Student: A phenylalanine near the N terminus is the only aromatic residue at this site on the target, a winged helix-turn-helix domain-containing protein from Streptomycetaceae. The target's sequence is: MQLTFEVIAETLRERIRSGGLGAGDPLPTQAVLMREFGASSLTVQKAMALLKEDGWAVSRPGKGAFVAHYDHAADDLDGPEATVPVGGTAARVEALELALAEAVQQIADLRGRVEALEPGGGERGH

The starting minibinder, with two helices, is: SIMEMIKLEILSIIYNILIIIYELRDILTSSPLDKKYYRYKVKENKRKLDEVYNEAGRLDIEAAAQ

Structure prediction before any mutation:
């Protein structure tokens, strides 16, 4: 049985491969993917991580994920993931800043969902 | 259940933050032994994060079957 994050990742890869999502295009948002596939946020996050790991997508700080400009046949990469890049210490620090911003956003989203479950706070919210 | 998923989301955040911390420590140290330790901790926390994602996938499948 195929895990749901694998289904999501393969569906997005096929959309990219077929041209339905072109290089540089934004990928569907997490909320859209959760609704489309009936999946939890963690499952969507895992699917997006697989696309980034295999070179199909890149993150942009504050803007989400976008289709990468690489040829996307998995076997066309030079072996491991990308052996890429580089930029040295400054690039590594920048990547960590992005990861931290994403973690802070996850905390804020989770806090909002927990507050929405509390009975006294929901007179105006749903 | 909703509570199980919230617990998994909290764990994913914890492991992501630990990964960030150990990656930063790896950048800042010049000691080869410290780098080896920090890289091991990054790998270990990434493995734990993967287990969180697998469990979330299982819960999604169970919810769809209900």
């Amino acid at each position: 049985m195929q895990l749901t994050f694998e289904v999501i990742a393969e569906t997005l890869r096929e959309r990219i491969r077929s041209g339905g999502l072109g290089a540089g295009d934004p990928l569907p948002t997490q909320a859209v993917l959760m609704r489309e596939f009936g999946a939890s946020s963690l499952t969507v996050q895992k699917a997006m991580a697989l696309l980034k790991e295999d070179g199909w997508a890149v993150s942009r700080p504050g803007k989400g994920a976008f289709v990468a400009h690489y040829d996307h046949a998995a076997d066309d990469l030079d072996g491991p993931e990308a052996t890429v890049p580089v930029g040295g210490t400054a690039a590594r620090v920048e990547a960590l800043e992005l990861a931290l911003a994403e973690a802070v956003q996850q905390i804020a989203d989770l806090r909002g969902r927990v507050e929405a479950l509390e009975p006294g706070g929901g007179e105006r919210g749903h | 259940s909703i509570m199980e998923m919230i617990k998994l989301e909290i764990l994913s955040i914890i492991y992501n933050i630990l990964i960030i911390i150990y990656e930063l420590r790896d950048i800042l140290t010049s000691s080869p032994l410290d780098k080896k330790y920090y890289r091991y901790k990054v790998k270990e926390n990434k493995r734990k994060l993967d287990e969180v994602y697998n469990e979330a996938g299982r819960l999604d499948i169970e919810a769809a079957a209900q």

Tutor: Every structure and effect discussed here comes from computation, not measurement.

Student: Does E9K make the binder bind better?

Tutor: No, it is predicted to bind far worse, with no reliable placement. The binder's Glu9, in helix 1, lies against target Leu42 and Leu110 and forms a salt bridge with Arg113. Lysine probably turns that attraction into repulsion.

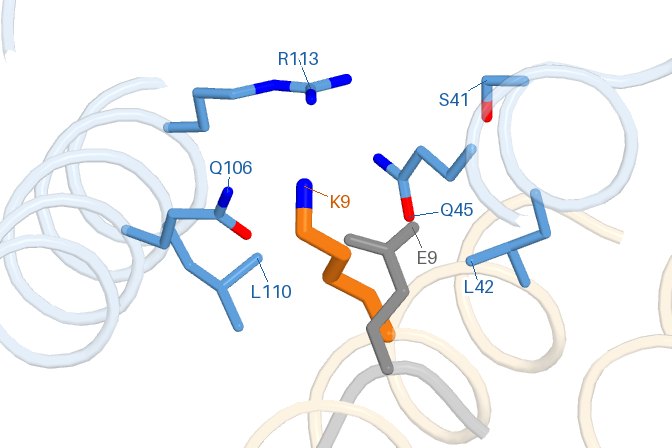
E9K near target Leu42, Leu110 and Arg113, with the old side chain gray, the new one orange and target residues blue. Only one of the repeated predictions is pictured each time, with dashes for its possible hydrogen bonds; some don't hold up in repeat predictions, and the text doesn't count them.

Student: What do S12N and L24D do to the interaction?

Tutor: Nothing notable; it is predicted to hold. Asn12 meets target Leu42 more fully, and Asp24 pairs with target Arg92 while keeping leucine's contact with Leu96. But the binder's Asp26 loses Arg92, Ile20 loses Leu100 and Glu23 loses Leu96, so gains and losses may cancel.

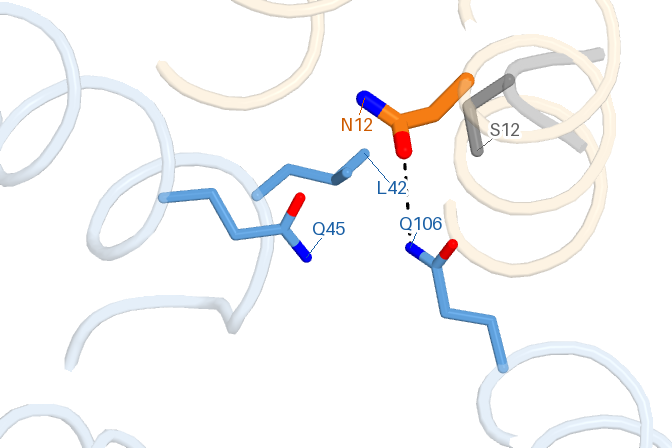
S12N with target Leu42, Gln45 and Gln106.

Student: What is your verdict on L8V, E9L, I20L and D50E?

Tutor: Very unfavourable; predicted binding falls sharply and the docking is uncertain. Leucine cannot form Glu9's salt bridge, a plausible cause. However, the mutations also alter Ile20, against target Ala99 and Leu100, and Asp50, paired with target Lys46.

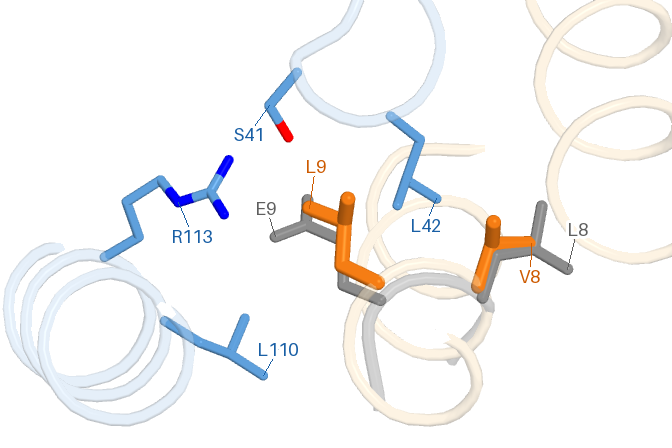
E9L and L8V, laid onto the earlier pose, with target Leu42, Leu110 and Arg113.

Student: Suppose L8T, E9D, I20V and Y53F are introduced?

Tutor: Binding would probably weaken greatly, and no dependable arrangement emerges. The side chains at 9 and 20 shorten, while Tyr53, resting on target Leu42 and Lys46, loses its hydroxyl. No single mutation can be blamed.

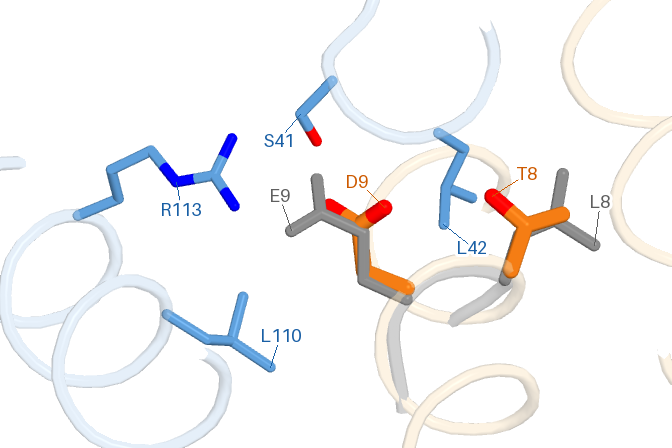
E9D and L8T, laid onto the earlier pose, with target Ser41, Leu42, Leu110 and Arg113.

Student: With I27Q and V52F, would binding get stronger?

Tutor: No, it is expected to weaken greatly, leaving the binder's position unclear. Ile27 lies against target Arg92, and Val52 only grazes target Leu42. Polar glutamine may pack less well, or phenylalanine may crowd its neighbours.

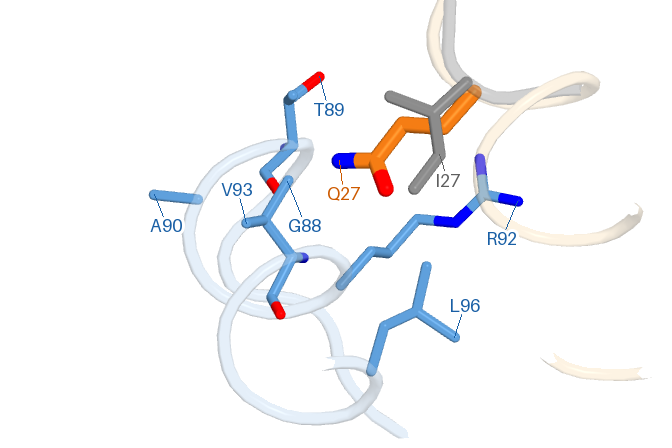
I27Q, laid onto the earlier pose, with target Thr89, Arg92, Val93 and Leu96.

Student: Do I20V, E23V, I27L and A56K gain affinity?

Tutor: No, predicted affinity drops steeply, without a trustworthy complex. The helix 1 mutations reshape the surface facing target Arg92, Leu96, Ala99 and Leu100. In helix 2, a long, charged lysine replaces the small Ala56 against target Leu42. Either could spoil the fit.

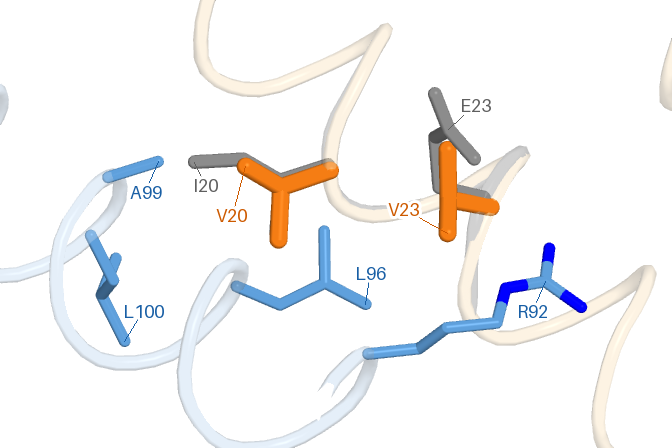
I20V and E23V, laid onto the earlier pose, with target Arg92, Leu96, Ala99 and Leu100.

Student: Do V52F and I61V help it bind?

Tutor: No, it is predicted to bind worse, with an uncertain placement. Val52 and Ile61 only brush target Leu42 and Thr4, respectively, so lost contacts explain little. Both variants carrying Phe52 suffer, which casts suspicion on its bulk without isolating it.

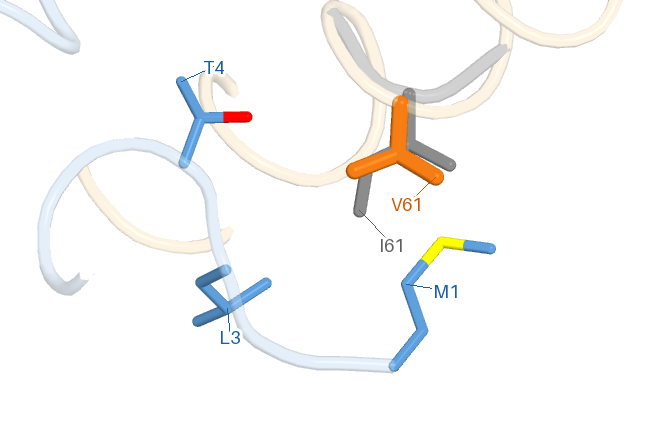
I61V with target Met1, Leu3 and Thr4.

Student: What do L8M, I10A, G57T and D60Q do?

Tutor: They loosen the modelled interaction, and the binder has no convincing seat. Asp60 hydrogen-bonds to target Ser40, including its backbone, and Thr43; longer, neutral glutamine may disrupt that network. Alanine also shrinks Ile10, which touches target Leu110, so the cause stays open.

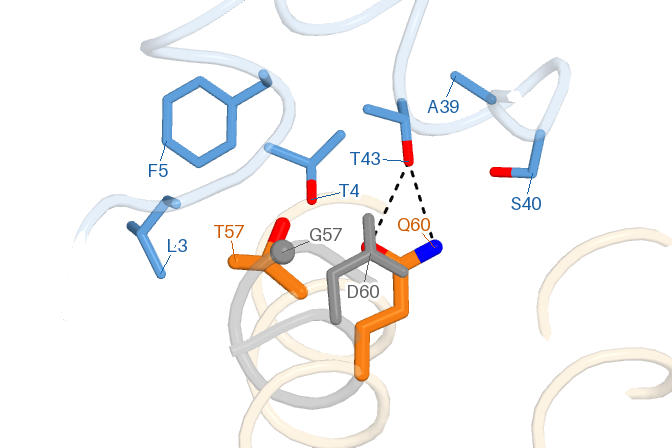
D60Q and G57T with target Thr4, Phe5, Ala39, Ser40 and Thr43.

Student: And the verdict on E9P with S12R?

Tutor: Strongly unfavourable in the prediction, with the docking unresolved. Proline removes the acid facing target Arg113 and tends to break helices. Arginine also puts bulk and charge where Ser12 just reaches target Leu42.

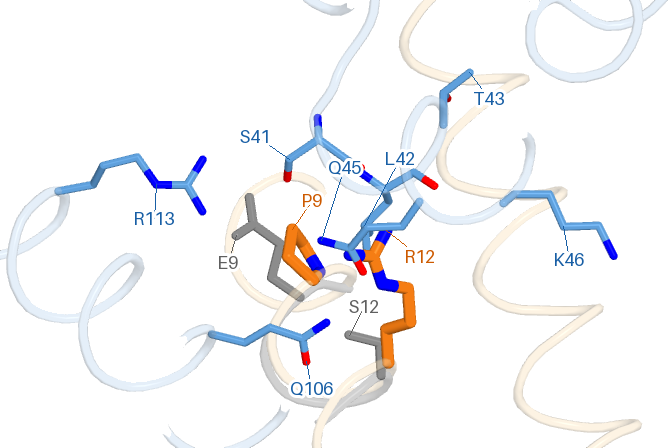
E9P and S12R, laid onto the earlier pose, with target Leu42, Gln45, Gln106 and Arg113.

Student: What would happen with S12A and G57Q?

Tutor: Binding would likely improve greatly. Gly57, in helix 2, hardly reaches target Thr43, whereas Gln57 lies against target Leu3, Thr4 and Phe5 and hydrogen-bonds to the backbone of the latter two. Ala12 skims Leu42 as serine does. The new contacts point to glutamine, though both mutations may also steady their helices. This becomes the working design.

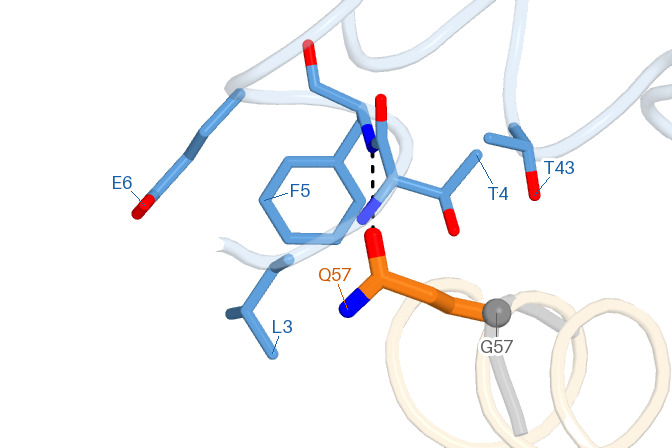
G57Q with target Leu3, Thr4, Phe5 and Thr43.

Student: If it also carried N54Y, would binding get stronger?

Tutor: Yes, it is predicted to strengthen. Asn54 makes only glancing contact with target Phe5, while tyrosine settles against it, probably because its ring offers a broad surface for aromatic packing. The working design keeps Tyr54.

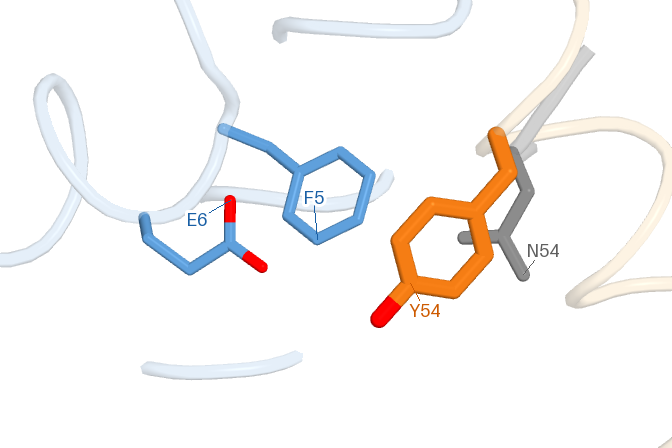
N54Y with target Phe5 and Glu6.

Student: Are R25L and Y37E gain-of-affinity mutations?

Tutor: No, predicted affinity is about unchanged. Neither position has a lasting target contact, before or after, and this variant is not carried forward.

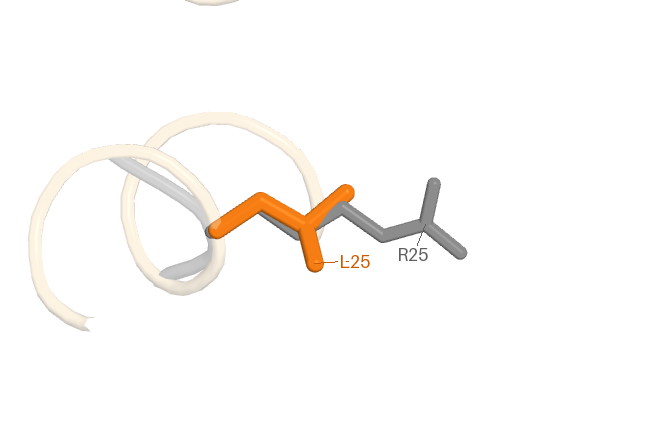
R25L, with no target residue close enough to be drawn.

Student: Does Y54E improve binding?

Tutor: No, it is predicted to bind worse. Glutamate still touches target Phe5, but presumably offers it a poorer surface than an aromatic ring does. Tyr54 stays.

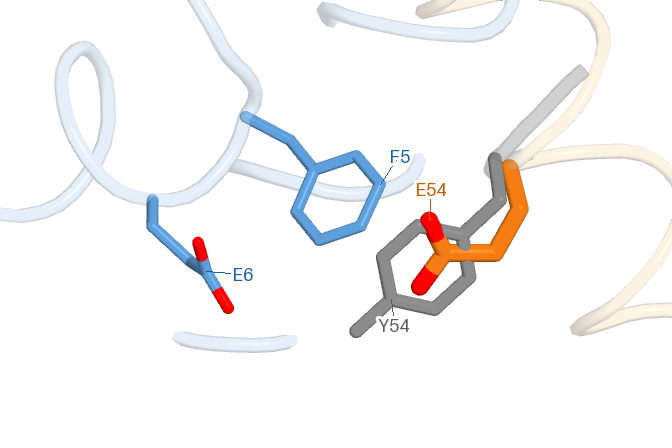
Y54E with target Phe5 and Glu6.

Student: What do I2P, N16K, R25L and K41M do to the interaction?

Tutor: They tighten it, by prediction. Asn16 has no persistent partner, but the longer Lys16 hydrogen-bonds to target Gln45 and Gln106 and lies along the latter. Pro2 gives up isoleucine's contact with target Leu117, while positions 25 and 41 remain off the interface. The binder's Lys35 also no longer sits near the like-charged target Arg92. Lys16 is a plausible contributor, though not isolated, and all four mutations join the working design.

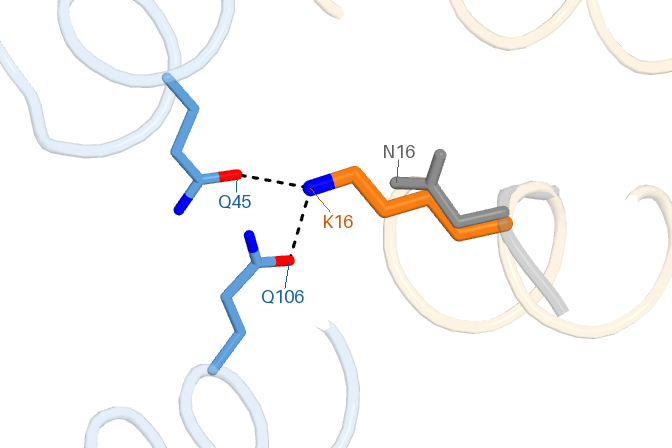
N16K with target Gln45 and Gln106.

Student: How would you judge E9D, I10F, I20T and A64S?

Tutor: Unfavourable; computed binding goes down. Asp9 keeps the Arg113 salt bridge and adds a hydrogen bond to target Ser41, Phe10 leans more fully on target Leu110, and Ser64 remains peripheral. But Thr20 trades target Ala99 and Leu100 for Leu96, and the binder's Glu23 loses a salt bridge it has with Arg92 in the working design. Those losses may outweigh the gains.

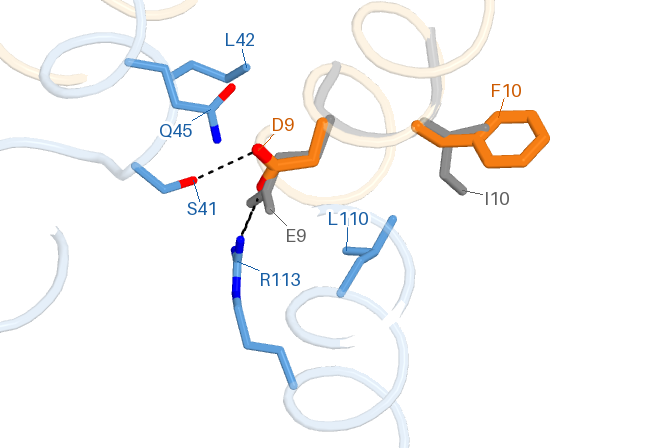
E9D and I10F with target Ser41, Leu42, Leu110 and Arg113.

Student: Suppose A12S, K16F, Y54N and Q57G are introduced?

Tutor: Binding would probably weaken greatly. Phe16 touches target Ala99 and Ala103 but gives up lysine's hydrogen bonds. The other mutations restore starting residues: Ser12 changes little in contact, Asn54 only brushes target Phe5, and Gly57 loses Thr4 and Phe5. This fits the idea that those contacts matter, without apportioning the loss.

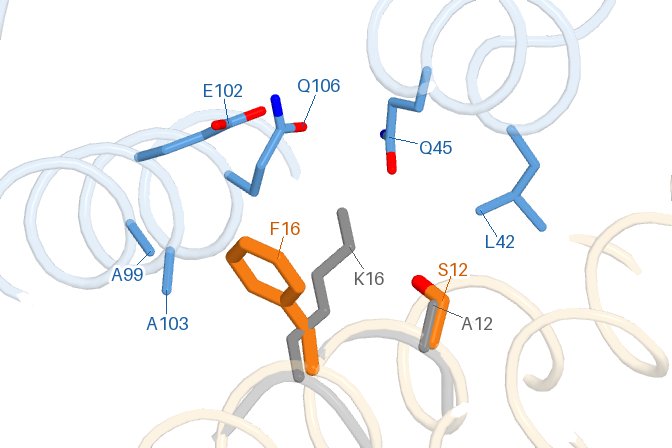
K16F and A12S with target Leu42, Gln45, Ala99, Ala103 and Gln106.

Student: Which design is best overall?

Tutor: The one carrying I2P, S12A, N16K, R25L, K41M, N54Y and G57Q. It has a confidently modelled interface and is predicted to bind far better than the start. Its sequence is: SPMEMIKLEILAIIYKILIIIYELLDILTSSPLDKKYYRYMVKENKRKLDEVYYEAQRLDIEAAAQ

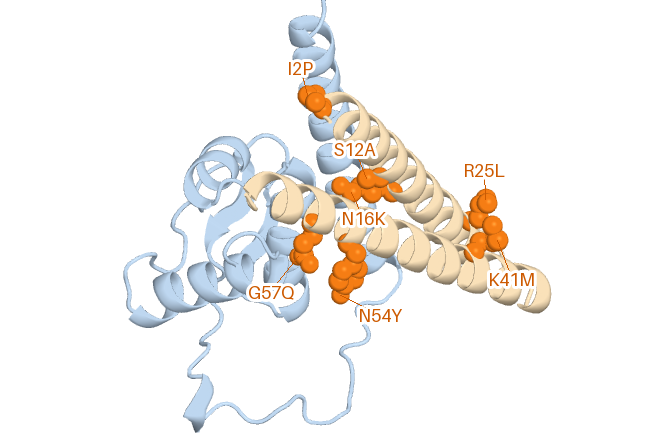
The final complex, with the target pale blue, the binder pale orange and side chains that differ from the start as orange spheres.

Student: So what does this target want from a binder?

Tutor: Along helix 1, the predictions favor isoleucines at 6, 13 and 20 against the target's largely hydrophobic helix from Ala99 to Leu117, and at 27 against Arg92. They favor an acid at 9 for Arg113, acids at 23 and 26 for Arg92, and lysine at 16 for Gln45 and Gln106.

Along helix 2, they favor an aromatic ring at 54 against target Phe5 and glutamine at 57 reaching its backbone. The best design also keeps Asp50 for Lys46, Tyr53 and a small Ala56 against Leu42, and Asp60 for Ser40 and Thr43.

The clearest things to avoid are lysine at 9 and glutamate in place of Tyr54, each tried alone. Phenylalanine at 52 and a smaller or polar residue at 20 also look risky, though that evidence comes only from combined mutations.